The target is a galectin from Microbacteriaceae.

Target sequence: MPAAFAFHVGELERYEITVRIAGFRNRVTIEANGALMIDSGGNMGIVMPNVFDFEVGVNEKHMVSVRFIAQQLVDGGASYIDVFIDGRFAFRHPW

Starting binder: MKEVLDVELLGLKGKAIRDPDDGENQFEVEFPLTLPNGIEVTIIILFLALYFKEDGSLYTPEEVEKRKPKSPEEGFEIYKDYVEKEVKKALALL

Predicted starting complex, target first:
């Protein structure tokens, strides 16, 4: 199933992070203020779980980690996306 | 040129956005919110449902063309149940 969401990181240097999953959950793009930070590539191969780490900011730096969890393959539960900002869990979004 | 309709669903205020010039995503619905921890999140409903059937197979190009909304009002009306389902899934986790 496709998913998309956005969230903000930073106080003095604010970035809008947009996460998009296209195709059959095979391609992930992550943009920061419209600039492409992560592109997992085309629809080749199934990679699970996926963890995408990147940094935003020039003088106010923040580490962002977006983790794709395919819980259905583990125990038949729901799949979800976990967002971490500077090493701390921020929120979970459905995948 | 984007066409924007203000919408409300499940107590959330949001926007239905049609962009006929976007080759990839011509229609979406967005609901911004602030989480209890202060993080600002926007739930975004992409309309891959224009392209994919429930079984994961693709609609034909002719079928896609017929399914494309001609206005944000039409898009929100036609796909409101789908949008509500997806927003409920997101709200259950946020």
């Amino acid at each position: 199933m496709p998913a998309a969401f956005a969230f903000h990181v930073g106080e003095l240097e604010r970035y809008e992070i947009t996460v998009r999953i296209a195709g059959f959950r095979n391609r992930v793009t992550i943009e920061a203020n419209g600039a492409l930070m992560i592109d997992s590539g085309g629809n080749m191969g199934i990679v699970m779980p996926n963890v995408f780490d990147f940094e935003v900011g020039v003088n106010e730096k923040h580490m962002v980690s977006v983790r794709f969890i395919a819980q259905q393959l583990v125990d038949g539960g729901a799949s979800y996306i976990d967002v971490f900002i500077d090493g701390r869990f921020a929120f979970r979004h459905p995948w | 040129m984007k066409e924007v309709l203000d919408v409300e669903l499940l107590g959330l205020k949001g926007k239905a956005i049609r962009d006929p010039d976007d080759g990839e995503n011509q229609f979406e619905v967005e609901f911004p919110l602030t989480l209890p921890n202060g993080i600002e999140v926007t739930i975004i409903i992409l309309f891959l449902a224009l392209y994919f059937k429930e079984d994961g197979s693709l609609y034909t190009p002719e079928e896609v063309e017929k399914r494309k909304p001609k206005s944000p009002e039409e898009g929100f009306e036609i796909y409101k149940d789908y949008v509500e389902k997806e927003v409920k899934k997101a709200l259950a986790l946020l």

All structures and binding outcomes here are computed predictions, not measurements.

## Step 1: Ile44

The first mutation puts glutamate in place of the binder's Ile44, a strand residue that pairs backbones with target Ala4 and packs against target Ala4 and Phe5. Predicted binding is far weaker, with no reliable pose. Burying a charge on this nonpolar patch is probably costly.

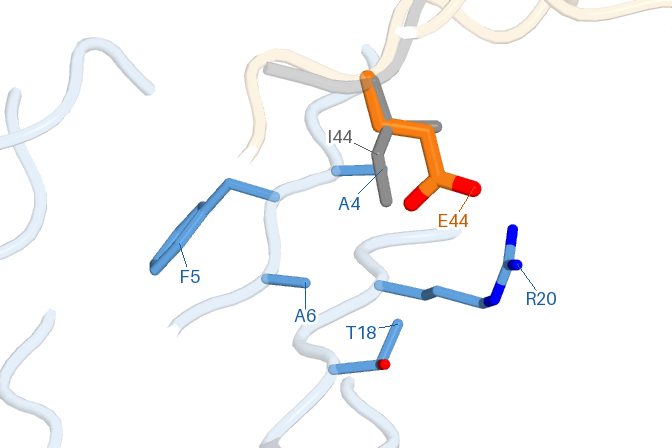
Glutamate at 44, overlaid on the earlier pose near target Ala4 and Phe5, with the old side chain gray, the new orange and the target blue. In every panel, a dashed line is a polar contact in that particular model; the discussion ignores those that don't recur across predictions.

## Step 2: Ile39 and Glu40

Proline replaces Ile39, which rests on target Ala90 and Phe91, and valine replaces Glu40, which hydrogen-bonds to target His8 and forms a salt bridge with target Arg14. The variant comes out far behind in the prediction and cannot be docked convincingly. Proline may distort the strand, and valine cannot supply the charge.

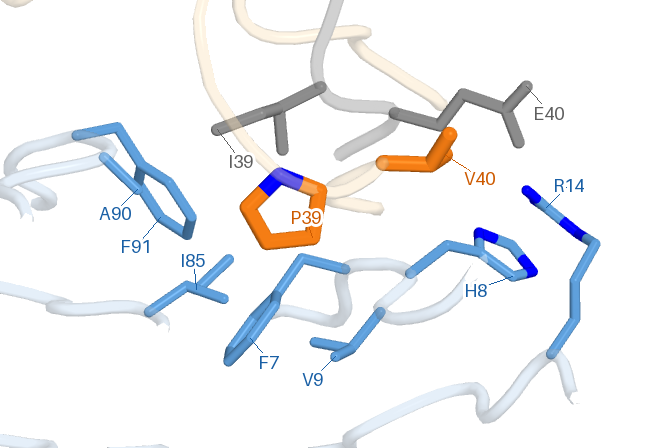
Pro39 and Val40 overlaid on the earlier pose, by target His8, Arg14 and Phe91.

## Step 3: Asn37, Ile44, Leu48 and Ala90

The binder takes isoleucine in place of Asn37, valine for Ile44, isoleucine for Leu48 and lysine for Ala90. The old residues engage the target at its Ala90 backbone, Ala4 and Phe5, Pro2, and Pro94, respectively. Predicted affinity falls steeply and the pose becomes uncertain. No single mutation can be blamed.

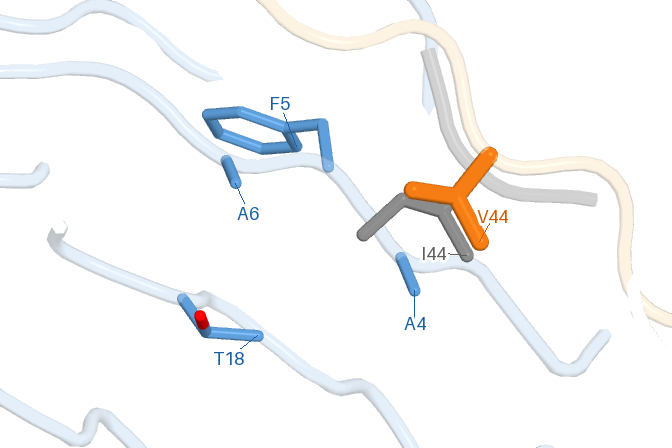
Valine at 44, near target Ala4 and Phe5.

## Step 4: Glu28 and Ile44

Tryptophan replaces Glu28, which grazes target Arg20, and aspartate replaces Ile44, the partner of target Ala4 and Phe5. Predicted binding is greatly reduced, leaving no trustworthy pose. As in step 1, an acid at 44 may suffice to explain it.

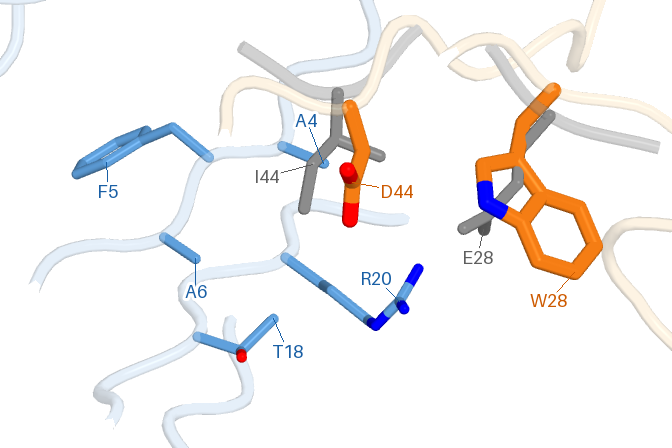
Asp44 and Trp28 overlaid on the earlier pose, with target Ala4, Phe5 and Arg20.

## Step 5: Thr42

Methionine goes in place of Thr42, whose backbone hydrogen-bonds to target Ala6. The result is far inferior by the score, and its placement is unreliable. Threonine's branched side chain favors a strand, so it may steady this pairing.

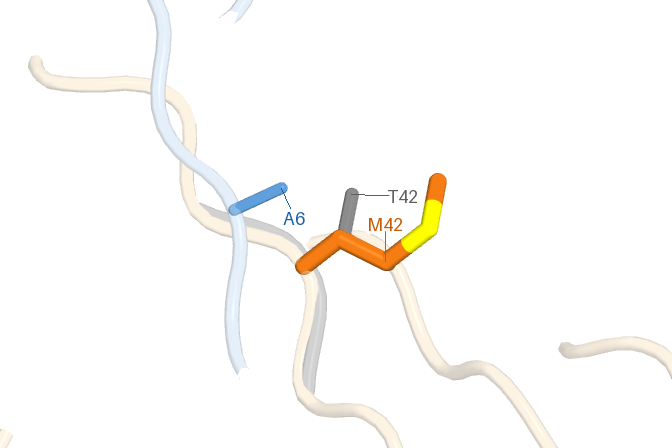
Methionine at 42, beside target Ala6.

## Step 6: Tyr51

Phenylalanine replaces Tyr51, a residue in the binder's first helix with no persistent target contact. Predicted binding is much stronger, and this becomes the parent sequence. Phe51 makes no steady contact either, and binder Phe52 leaves target Phe24. The contacts do not explain the gain; losing the hydroxyl might improve the binder's internal packing.

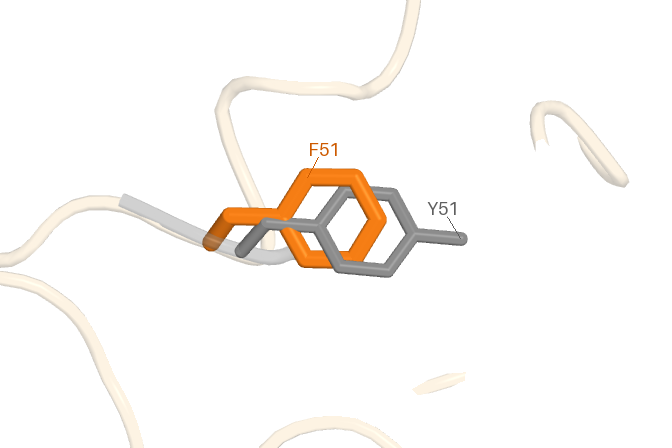
Phenylalanine at 51, with no target residue near enough to draw.

## Step 7: Phe52

Valine goes in place of Phe52, a loop residue now without a stable target contact. Predicted affinity falls. Val52 also stays clear, although binder Leu46 and Tyr82 gain contacts with target Arg20 and Met1, respectively. The cause is unclear, and Phe52 stays.

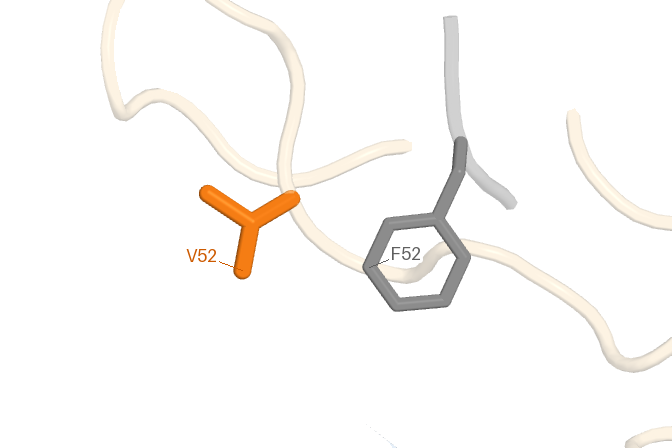
Valine at 52, with the old binder overlaid on the new pose and no target residue in range.

## Step 8: Gly23 and Leu46

In the binder's loops, glutamate replaces Gly23, which has no regular target contact, and proline replaces Leu46, which leans on target Ala4. The pair comes out ahead in the prediction, and both are kept. Pro46 covers target Ala3 and Ala4, binder Phe52 regains target Phe24, and Glu23 remains unengaged. Proline may stiffen the strand's exit, though its effect is not isolated.

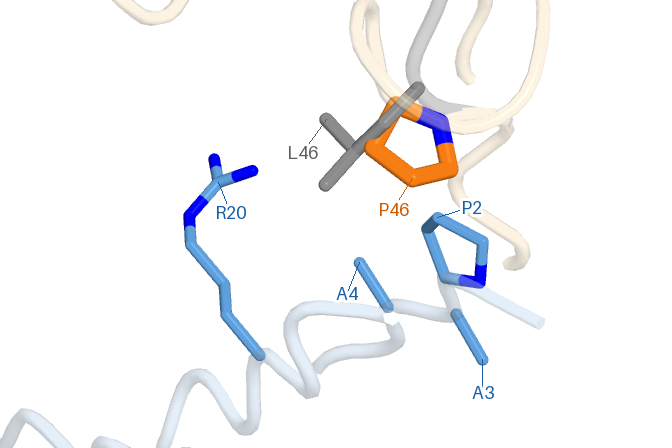
Proline at 46, with target Pro2, Ala3 and Ala4.

## Step 9: Thr42 and Ile44

Tyrosine replaces Thr42 and glutamine replaces Ile44, the residues paired with target Ala6 and Ala4. Predicted binding drops sharply, with no dependable pose. Both positions lose branched, strand-favoring side chains, which plausibly loosens the pairing.

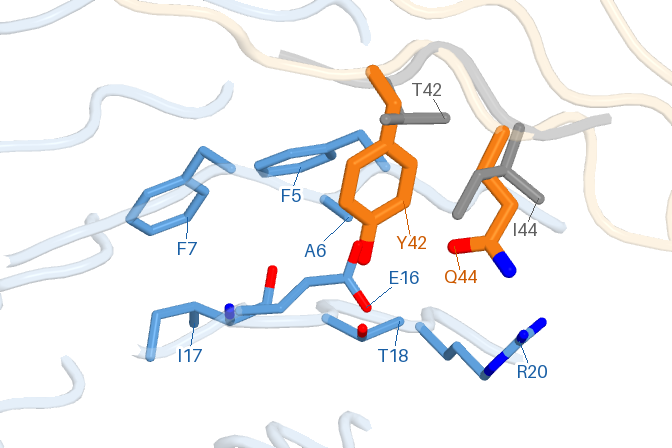
Tyr42 and Gln44 overlaid on the earlier pose, near target Phe5, Ala6 and Thr18.

## Step 10: Gln26, Ile39, Pro46 and Ala49

Proline replaces both Gln26, which has no steady target contact, and Ala49, which brushes target Pro2. Threonine replaces Ile39, on target Ala90 and Phe91, and leucine replaces Pro46, on target Ala3 and Ala4. Predicted binding is weaker. Leu46 adds target Pro2, but Pro49 loses it, and Thr39 keeps only Phe91. Binder Ile44 loses its backbone bond to target Ala4, and binder Phe52 leaves target Phe24. Frayed strand pairing may outweigh the added packing.

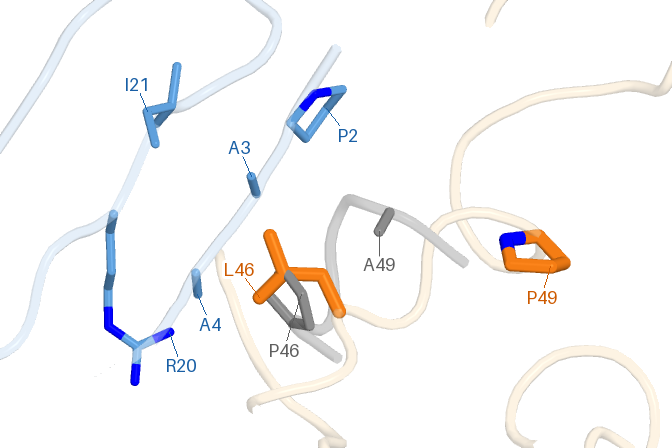
Leu46 and Pro49, near target Pro2, Ala3 and Ala4.

## Step 11: Leu35, Val41, Leu48 and Leu93

Alanine replaces Leu35 and serine replaces Val41, both packed on target Phe91. Methionines replace Leu48, on target Pro2, and Leu93, on target Tyr80, Arg92 and Pro94. Predicted affinity rises, and all four enter the parent sequence.

Ser41 and both methionines keep their predecessors' partners, while Ala35 only skims Phe91. Binder Ile43 gains target His93, and binder Glu40 loses its backbone bond and packing with target His8 and its salt bridge to target Arg14. Smaller side chains around Phe91 may let the binder settle differently, but the credit cannot be divided.

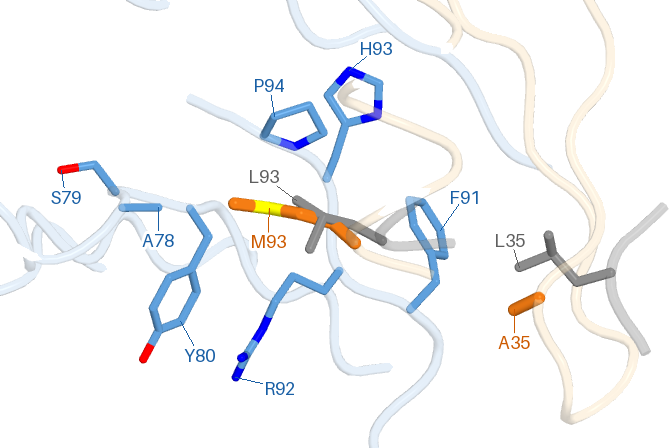
Met93 and Ala35, with target Tyr80, Phe91, Arg92 and Pro94.

## Step 12: Asn37

Methionine goes in place of Asn37, a loop residue hydrogen-bonded to the backbone of target Ala90. Predicted binding is much reduced. Met37 finds no lasting contact, which suggests that asparagine's short, polar side chain is an anchor.

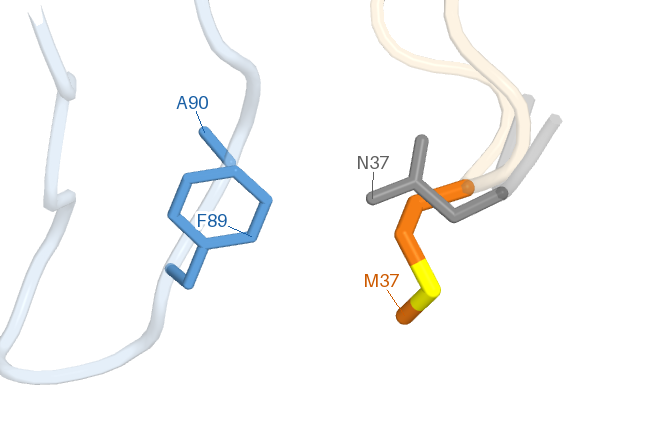
Methionine at 37, near target Phe89 and Ala90.

## Step 13: Asp22, Glu28, Ile44 and Pro46

Lysine replaces Asp22, which has no steady target contact, and tryptophan replaces Glu28, now salt-bridged to target Arg20. Asparagine replaces Ile44, on target Ala4 and Phe5, and glycine replaces Pro46, now on target Pro2 and Ala3. This variant lands far behind in the prediction, without a credible pose. Lost charge pairing, reduced packing and a floppier loop could all contribute.

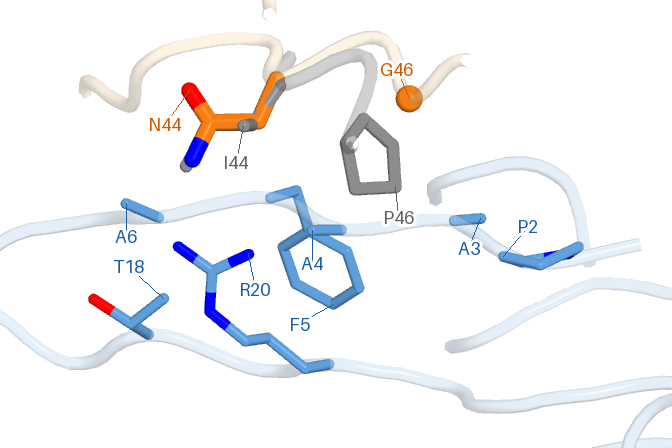
Asn44 and Gly46 overlaid on the earlier pose, along target Pro2 to Ala6.

## Step 14: Ala90 and Leu94

Methionine replaces the binder's Ala90, which sits on target Pro94, and glutamine replaces Leu94, which grazes target Arg92. Predicted affinity falls a long way. Yet Met90 adds target His93, Gln94 still grazes Arg92, and binder Phe52 and Tyr82 gain target Gly23 and Pro2, respectively. These contacts do not explain the loss, though bulk at 90 may displace the helix.

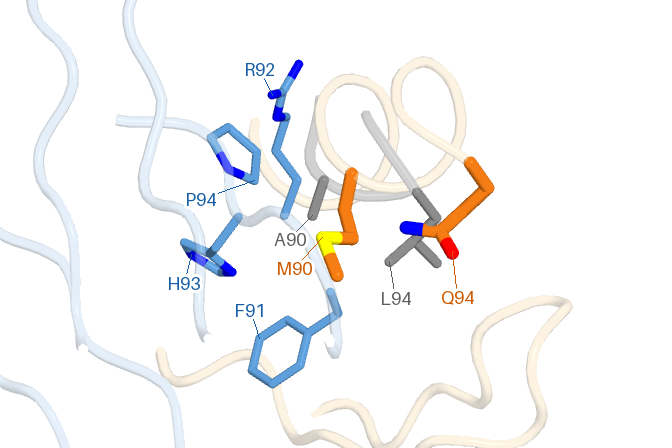
Met90 and Gln94, alongside target Phe91 to Pro94.

## Step 15: Ile39 and Glu40

Leucine replaces Ile39, on target Ala90 and Phe91, and arginine replaces Glu40, now only brushing target Phe7. Predicted binding is far weaker. Both keep those contacts, but binder Glu28 loses its salt bridge to target Arg20. Leucine may suit the strand less well, or arginine may be unwelcome near target Arg14.

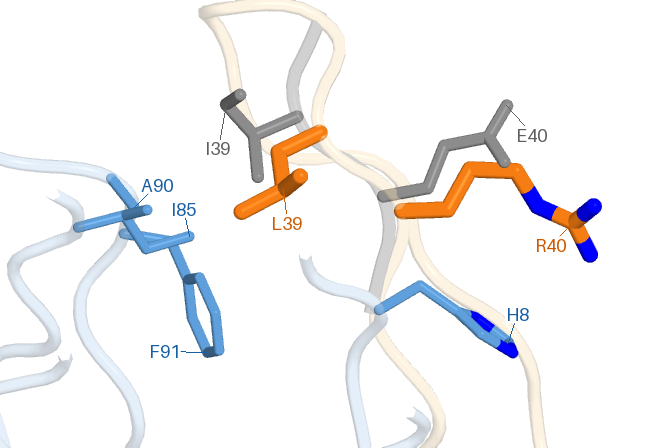
Leu39 and Arg40, with target His8, Ala90 and Phe91.

## Step 16: Asn37, Lys89, Ala90 and Leu94

Arginines replace Asn37, bonded to the target's Ala90 backbone, and Leu94, at the edge of target Arg92. Tyrosine replaces Lys89 and leucine replaces the binder's Ala90, both on target Pro94. The design is greatly inferior by the score.

Arg37 bonds to the backbone of target Phe89 but presses against target Arg88, a probable repulsion. Tyr89 and Leu90 keep Pro94, and Leu90 adds target His93. Binder Ser41 and Ile43 lose their packing, while Ala35 and Glu40 recover earlier contacts, evidently without compensating.

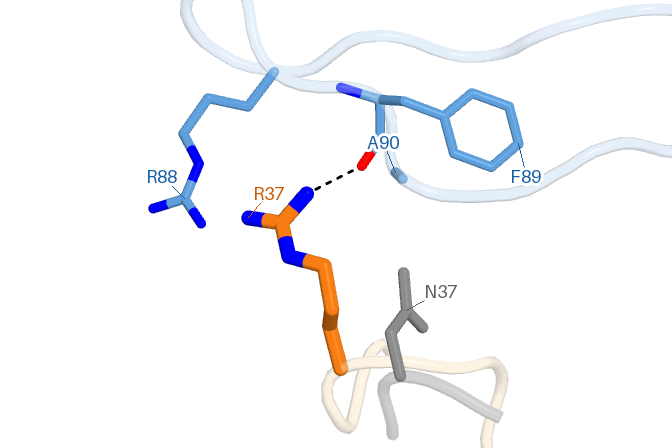
Arginine at 37, beside target Arg88, Phe89 and Ala90.

## Step 17: Ile39, Ile44, Pro46 and Met93

Glycine replaces Ile39, leucine Ile44, isoleucine Pro46 and glutamine Met93. The old residues pack, respectively, on target Ala90 and Phe91, Ala4 and Phe5, Pro2 and Ala3, and Tyr80, Arg92 and Pro94. Predicted binding is sharply reduced, and no clear pose emerges. Disturbing several nonpolar contacts at once is the likely cause.

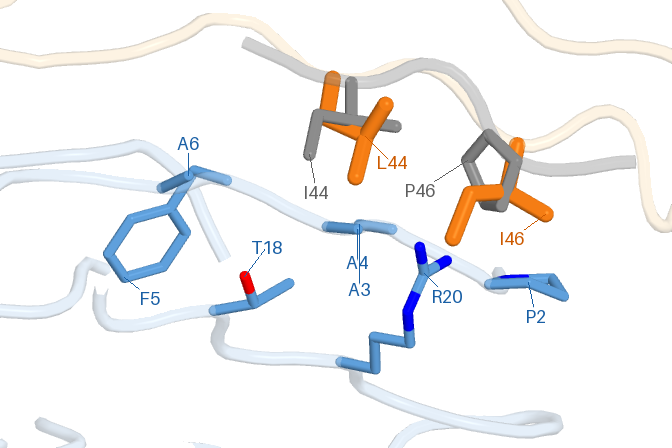
Leu44 and Ile46 overlaid on the earlier pose, along target Pro2 to Ala6.

## What this target wants

The best design comes from step 11, with a confidently modelled interface and far stronger predicted binding than the start. It carries Glu23, Ala35, Ser41, Pro46, Met48, Phe51 and Met93.

Final binder: MKEVLDVELLGLKGKAIRDPDDEENQFEVEFPLTAPNGIESTIIIPFMALFFKEDGSLYTPEEVEKRKPKSPEEGFEIYKDYVEKEVKKALAML

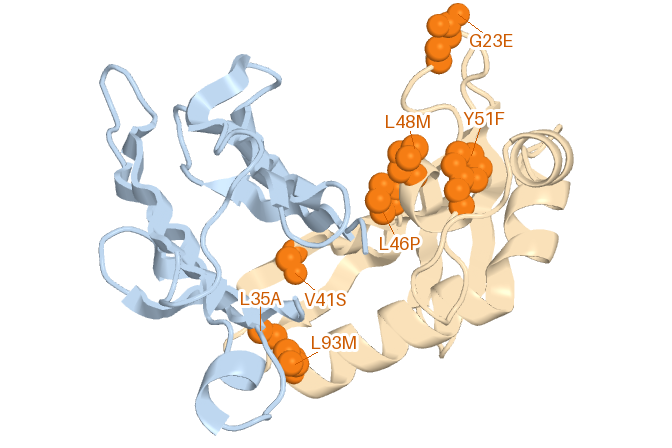
The final complex, target pale blue and binder pale orange, with the changed side chains as orange spheres.

The predictions favor a binder strand that pairs with target Ala4 and Ala6 through the branched residues Ile44 and Thr42. Every variant altering either loses its pose, although valine and leucine at 44 appear only alongside other mutations. Binder Asn37 supplies a short polar link to the target's Ala90 backbone, and binder Glu28 an acid for target Arg20.

Mostly nonpolar packing surrounds this strand. Binder Ile39 and the small Ser41 meet target Phe91, while binder Ile43, Ala90 and Met93 gather around target His93 and Pro94. Binder Pro46, Met48 and Phe52 cover the target's N-terminus. Away from the interface, phenylalanine is preferred to tyrosine at 51.

The predictions disfavor charge at binder position 44 and long side chains at 42 and 37. Less certainly, since these come only in combinations, they disfavor bulk at 90, replacing Ile39, and arginine near the target's own arginines. Extra contacts alone do not ensure stronger predicted binding.